The target is a four-helix bundle protein from Dialister.

Target sequence: MSDYRNLKVWHKSRQVTRQVYLLCQNLPDYEKFGLRSQMQRAAVSVSSNITEGSERYHYKEFIHFLEFAKASSSELENQLILCKDLNFFTYEQIKPTLELNSEVRQMINGLIRYLRQRTAEEKN

Starting nanobody, numbered sequentially along the chain: QVQLVESGGGLVQAGDSLRLSCAASGLTVSRFAVGWFRQAPGREREFVASIDWIDGTTYGTDSVKGRFAISRDNAKNTMYLQMNSLKPEDTAVYYCAALLDDSRGQISIYWGQGTQVTVSS

Every structure and every shift in binding described here is computed rather than measured.

We begin with D101E/I107F/Y110K, all in the nanobody's CDR3. Asp101 forms salt bridges with target Arg14 and Arg18, Ile107 rests on target Tyr21, and Tyr110 has no steady partner. This variant is predicted to bind more weakly than the baseline, our starting design. Glu101 keeps only the Arg14 bridge, Phe107 lies against target Thr17 and Arg18, and Lys110 stays unengaged. The lost bridge may contribute, but the changes come bundled.

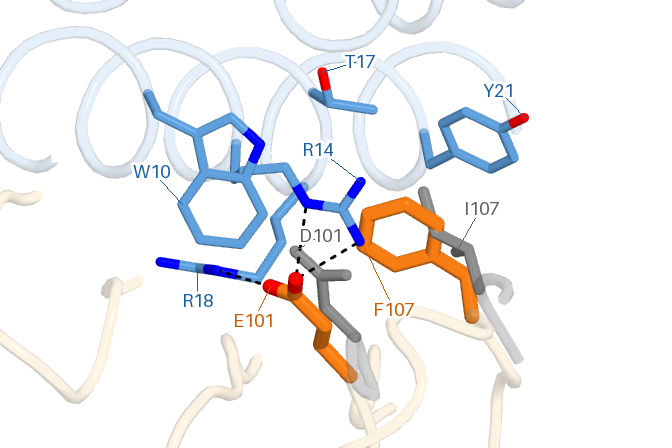
I107F and D101E near target Arg14, Thr17, Arg18 and Tyr21, with old side chains gray, new ones orange and target residues blue. These views use one predicted model apiece and draw its polar contacts as dashes; the text goes by what most predictions agree on, which may be fewer bonds.

Next is D55E/I107F/I109G. Asp55 in CDR2 hydrogen-bonds to target Gln15, while Ile107 and Ile109 in CDR3 meet target Tyr21 and Gln25. In the prediction, these changes seem to hurt badly. No reliable bound structure emerges, so we cannot tell which is responsible.

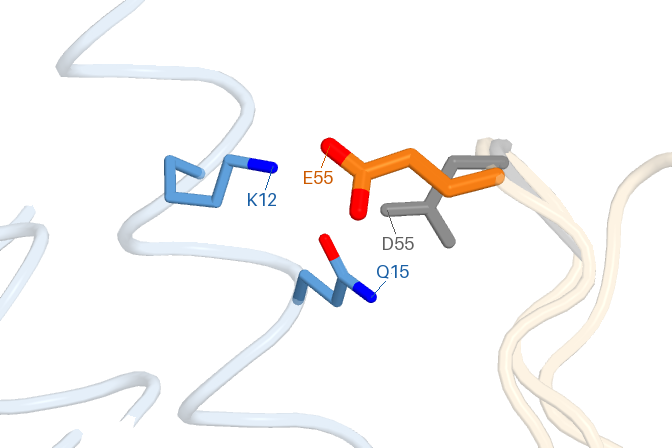
D55E laid onto the baseline pose, beside target Lys12 and Gln15.

D101E/Y110K again alters the arginine-binding Asp101 and the unengaged Tyr110, this time keeping Ile107. When we introduce the pair, predicted binding declines steeply. The nanobody finds no convincing placement. Our first variant differs only by having Phe107, which suggests that the ring softens the damage.

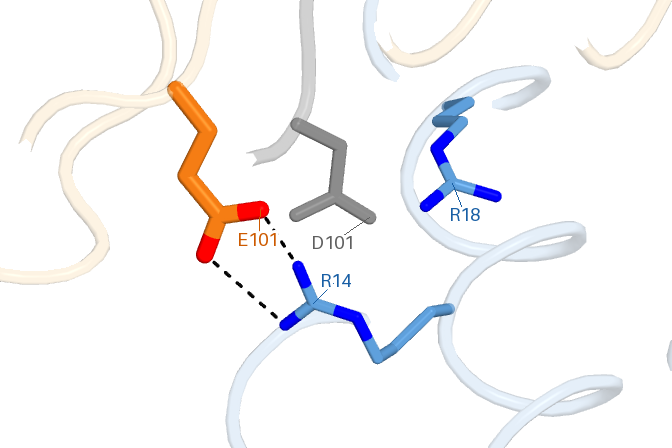
D101E beside target Arg14 and Arg18.

D55E/D101E lengthens both the acid facing target Gln15 and the acid facing target Arg14 and Arg18. The computed effect is strongly detrimental. The nanobody shifts, Glu55 touches Gln15 without the hydrogen bond, and Glu101 loses steady contact. Preserving charge, it seems, need not preserve geometry.

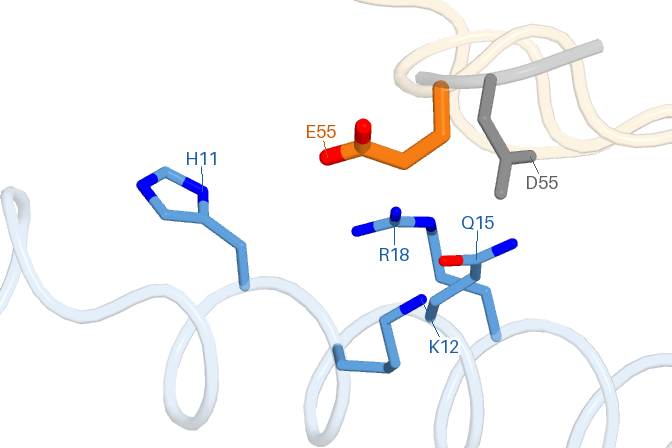
D55E near target His11, Lys12, Gln15 and Arg18.

Now consider R31P/S103Q/G105W. Arg31 in CDR1 leans on target Trp10, near the like-charged target Arg18. In CDR3, Ser103 grazes target Tyr4 and Arg5, and the Gly105 backbone hydrogen-bonds to target Arg14. We expect this variant to bind far more weakly than the baseline. Its placement is uncertain; proline may constrain one loop, or tryptophan may crowd the other.

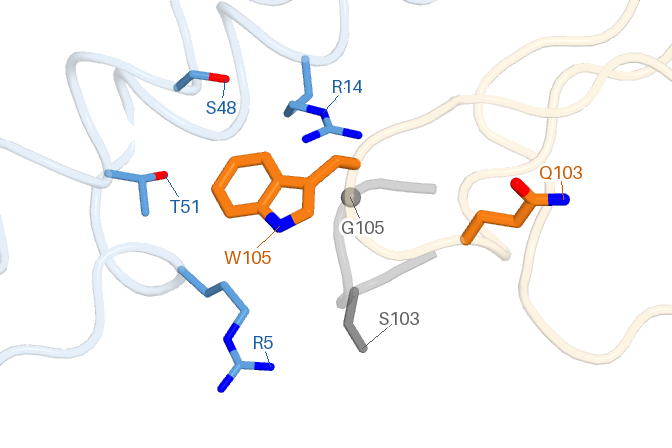
G105W and S103Q laid onto the baseline pose, near target Arg5, Arg14, Ser48 and Thr51.

R31N/I107F replaces that same arginine by target Trp10 and Arg18, along with the isoleucine on target Tyr21. The changes seem to do little to predicted binding, so the baseline stays. Asn31 only brushes Arg18, while Phe107 spreads across target Arg14, Thr17 and Tyr21. Reduced repulsion and broader packing might be offset by losing Trp10.

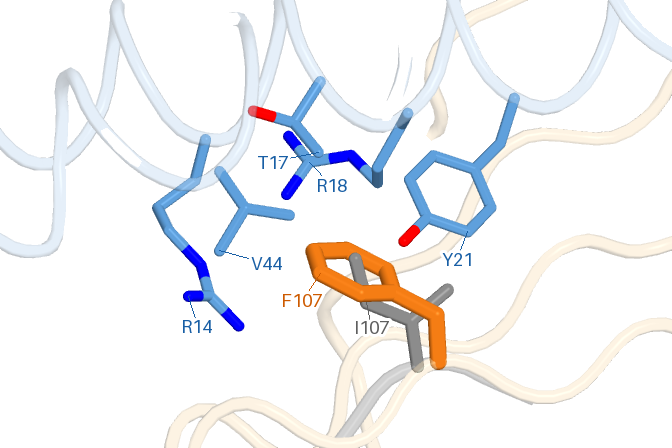
I107F among target Arg14, Thr17, Arg18, Tyr21 and Val44.

In Y59L/D101Y, we replace CDR2's Tyr59, which sits on target Gln19 and Pro96, and the salt-bridging Asp101. With both introduced, modelled binding holds about steady, and the baseline remains. Leu59 keeps those partners, but Tyr101 has none. The nanobody shifts, bringing its Phe32 to target Arg18 and its Phe37 and Arg45 to target Asn26, which may compensate for the missing bridges.

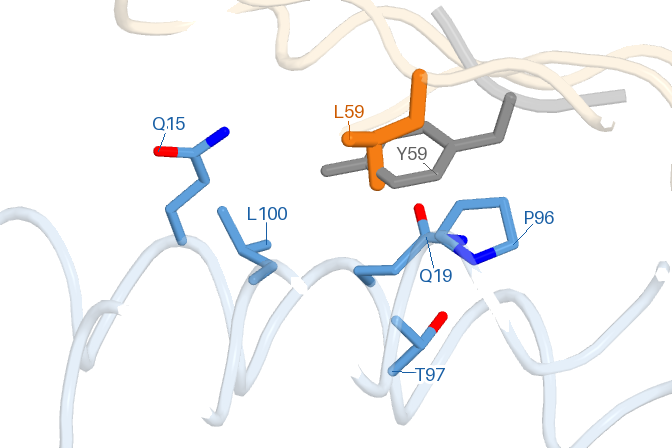
Y59L near target Gln15, Gln19, Pro96 and Leu100.

T57Y/L99E changes Thr57 in CDR2, just grazing target Gln15, and Leu99 in CDR3, nestled against target Arg18, Tyr21 and Leu22. The predicted effect is sharply unfavorable. There is no dependable structure to inspect, but burying a charge against tyrosine and leucine is plausibly costly.

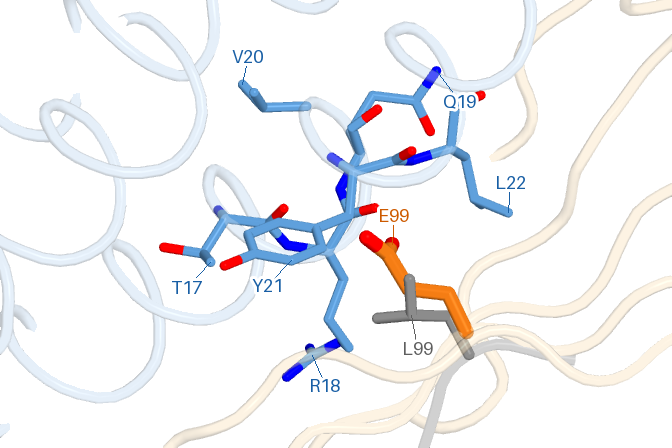
L99E laid onto the baseline pose, near target Arg18, Tyr21 and Leu22.

We turn to D52G/Q106T. Asp52 in CDR2 touches target Gln15 and pairs with target Arg18, while Gln106 in CDR3 skims target Arg14. This variant is expected to bind much more weakly than the baseline. No clear binding mode appears. Glycine cannot make the salt bridge, so it is the likelier cause.

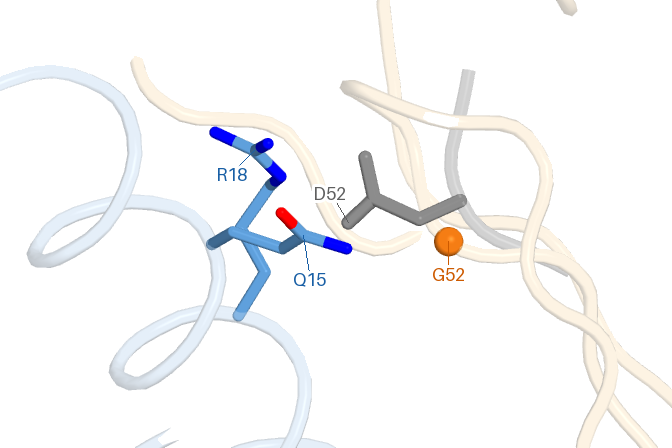
D52G laid onto the baseline pose, beside target Gln15 and Arg18.

I54W/D102A alters Ile54 in CDR2 and Asp102 in CDR3, which lightly touch target Arg18 and Arg14, respectively. These changes seem to hurt predicted binding severely. The complex is poorly defined. Tryptophan may be too bulky, and alanine removes a negative charge near a positive surface.

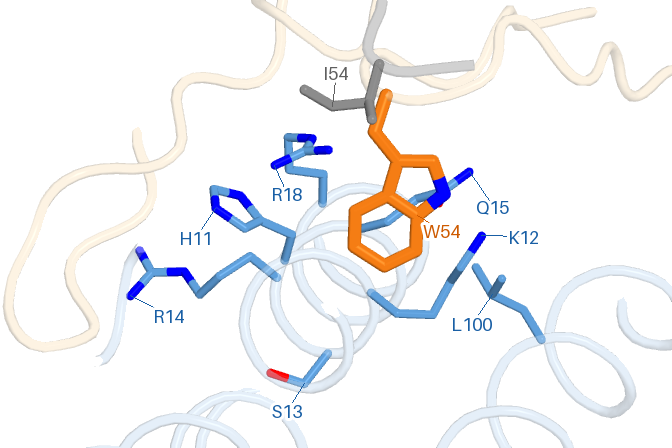
I54W laid onto the baseline pose, near target His11, Arg14, Gln15 and Arg18.

R31T/I54K revisits Arg31, on target Trp10, and Ile54, at the edge of target Arg18. When these go in, computed binding falls a long way. The nanobody has no trustworthy placement, though we might suspect repulsion between its new lysine and Arg18.

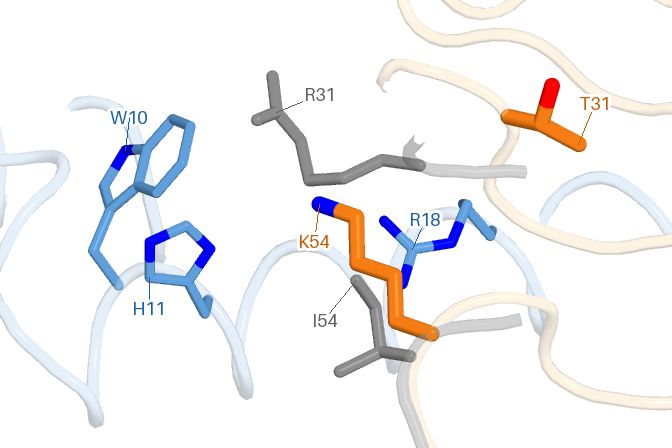
R31T and I54K laid onto the baseline pose, near target Trp10, His11 and Arg18.

L99F/S103I enlarges Leu99, against target Arg18, Tyr21 and Leu22, and Ser103, beside target Tyr4 and Arg5. The modelled effect is very detrimental. No settled arrangement results; perhaps position 99 has too little room for a ring.

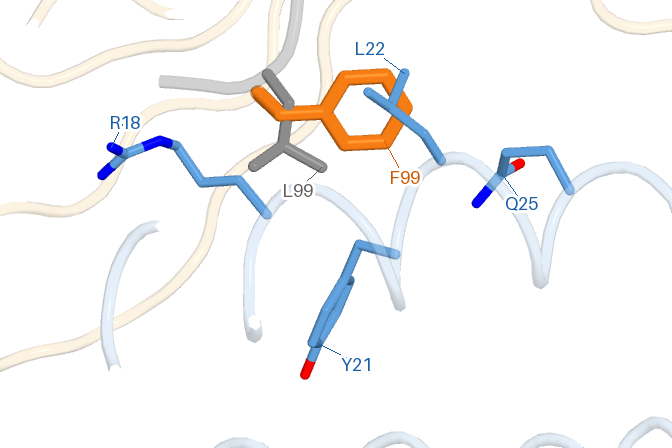
L99F beside target Arg18, Tyr21, Leu22 and Gln25.

R31N/L99V shortens that same leucine and replaces the arginine lying on target Trp10. This variant is predicted to bind more strongly, and it becomes the baseline. Val99 retains target Arg18, Tyr21 and Leu22, while Asn31 scarcely reaches Arg18. A compact hydrophobic residue may fit better, and removing a positive charge may help, although neither change is tested alone.

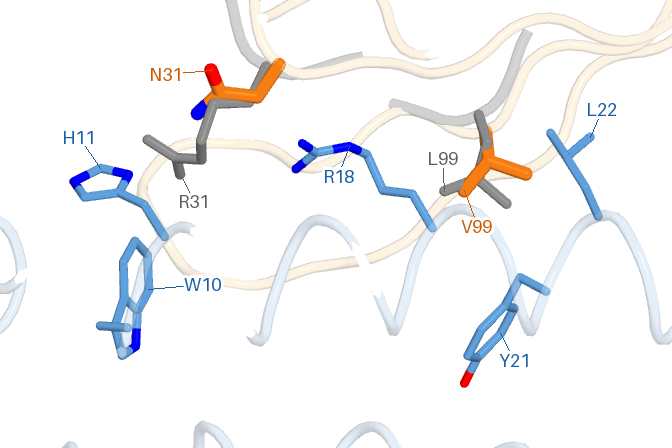
L99V and R31N near target Trp10, Arg18, Tyr21 and Leu22.

On this baseline we try I107F/I109G. Ile107 now rests on target Thr17 and Tyr21, and Ile109 only skims target Tyr21 and Gln25. The changes seem to help predicted binding, and we carry both forward. Phe107 adds target Arg14, Arg18 and Val44, while Gly109 stays marginal. Framework residues Phe37 and Arg45 engage target Asn26, as Phe47 loses its hydrogen bond there. Glycine may give the loop room to seat the ring. The same pair fared badly earlier, but with Glu55 and a different baseline.

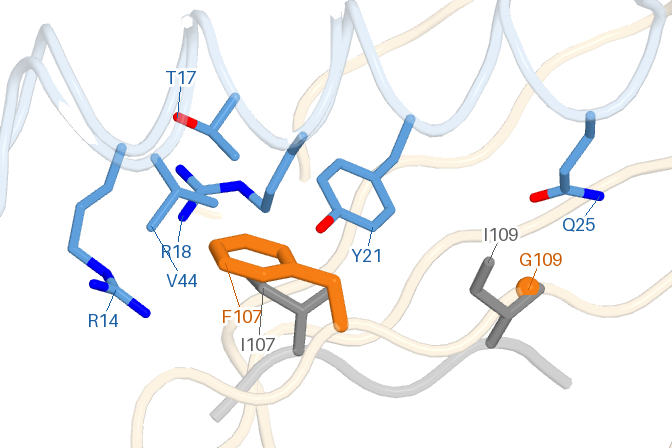
I107F and I109G near target Arg14, Thr17, Arg18, Tyr21, Gln25 and Val44.

Next comes V99L/Y110L. Val99 contacts target Tyr21 and Leu22, and the Tyr110 backbone now hydrogen-bonds to target Gln25. When both are replaced, predicted binding drops sharply. Leu110 keeps the backbone bond, but Leu99 trades target Leu22 for Arg18, and the nanobody's Asp101 loses its bridge to that arginine. This fits a preference for a small residue at 99, though Tyr110 could matter too.

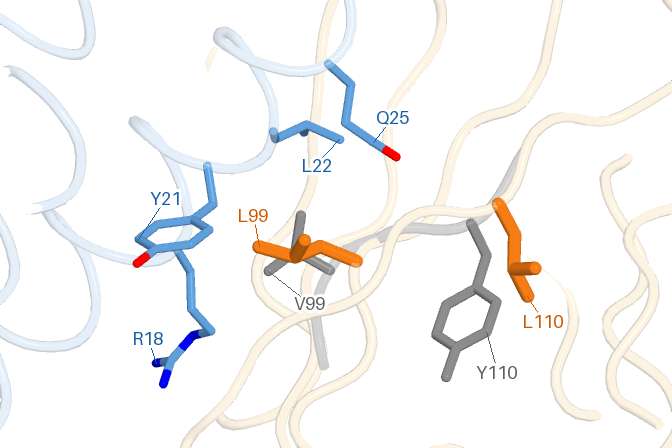
V99L and Y110L near target Arg18, Tyr21, Leu22 and Gln25.

In I54S/T57S/D101E, the outgoing Ile54 grazes target Arg18, Thr57 now hydrogen-bonds to target Gln15, and Asp101 bridges target Arg14 and Arg18. The computed effect is favorable, making this our baseline. Ser54 hydrogen-bonds to both Gln15 and Arg18, Ser57 makes only faint contact, and Glu101 bridges Arg14 alone. Framework contacts also rearrange around target Gln93 and Lys95. Glu101 appeared earlier in variants predicted to be weaker, so Ser54 may be what makes up for the lost Arg18 bridge.

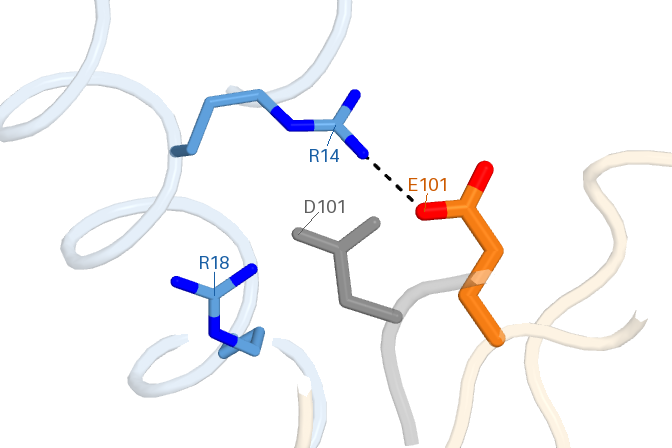
D101E beside target Arg14 and Arg18.

Then we have Y59H/G109F. Tyr59 now hydrogen-bonds to target Gln15 and covers target Gln19, Pro96 and Leu100, while Gly109 brushes target Gln25. We expect this variant to bind far more weakly than the baseline. His59 keeps only Leu100. Phe109 meets target Leu22 and Gln25, but the framework loses contacts with target Leu23 and Gln93. Histidine may cover this patch poorly, or the new phenylalanine may push the framework away.

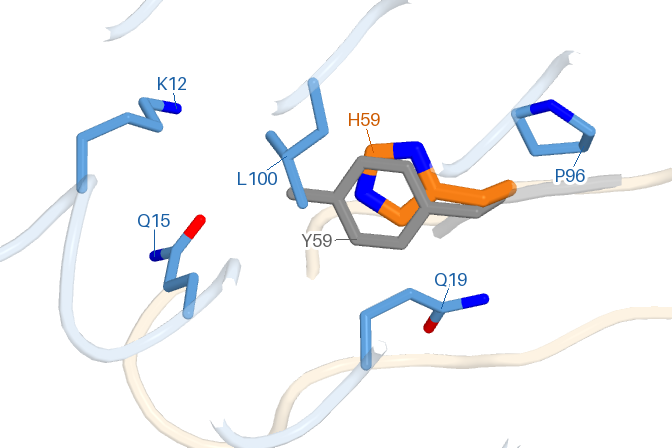
Y59H near target Gln15, Gln19, Pro96 and Leu100.

The best design therefore carries R31N/I54S/T57S/L99V/D101E/I107F/I109G. It is predicted to bind far better than the start, with a confidently modelled interface.

Final sequence: QVQLVESGGGLVQAGDSLRLSCAASGLTVSNFAVGWFRQAPGREREFVASIDWSDGSTYGTDSVKGRFAISRDNAKNTMYLQMNSLKPEDTAVYYCAAVLEDSRGQFSGYWGQGTQVTVSS

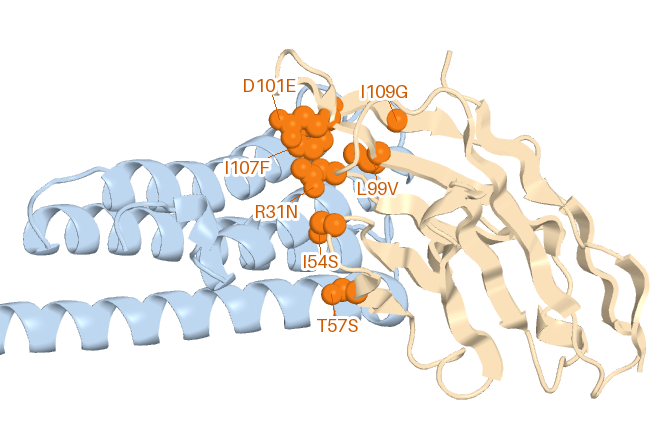
The final complex, with the target pale blue, the nanobody pale orange and side chains that differ from the start as orange spheres.

So what does this target want? Around its Arg14, Gln15 and Arg18, the predictions favor acids and small polar groups on the binder: Asp52, Ser54, Asp55 and an acid at 101, with neutral Asn31 nearby. Around target Thr17, Tyr21 and Leu22, they favor compact Val99 and aromatic Phe107, accompanied by Gly109. Binder Tyr59 covers target Gln19, Pro96 and Leu100, where leucine also seems tolerable.

The framework, which we never alter, carries much of the remaining interface. Its Phe37, Arg45, Phe47 and Trp111 meet the target from Leu22 to Asn26, and its Asp62 pairs with target Lys95.

The predictions argue against bulk or positive charge at binder position 54, a ring or charge at 99, removing Asp52 and lengthening Asp55. Because every variant combines changes, these preferences remain inferences, and each may depend on the residues around it.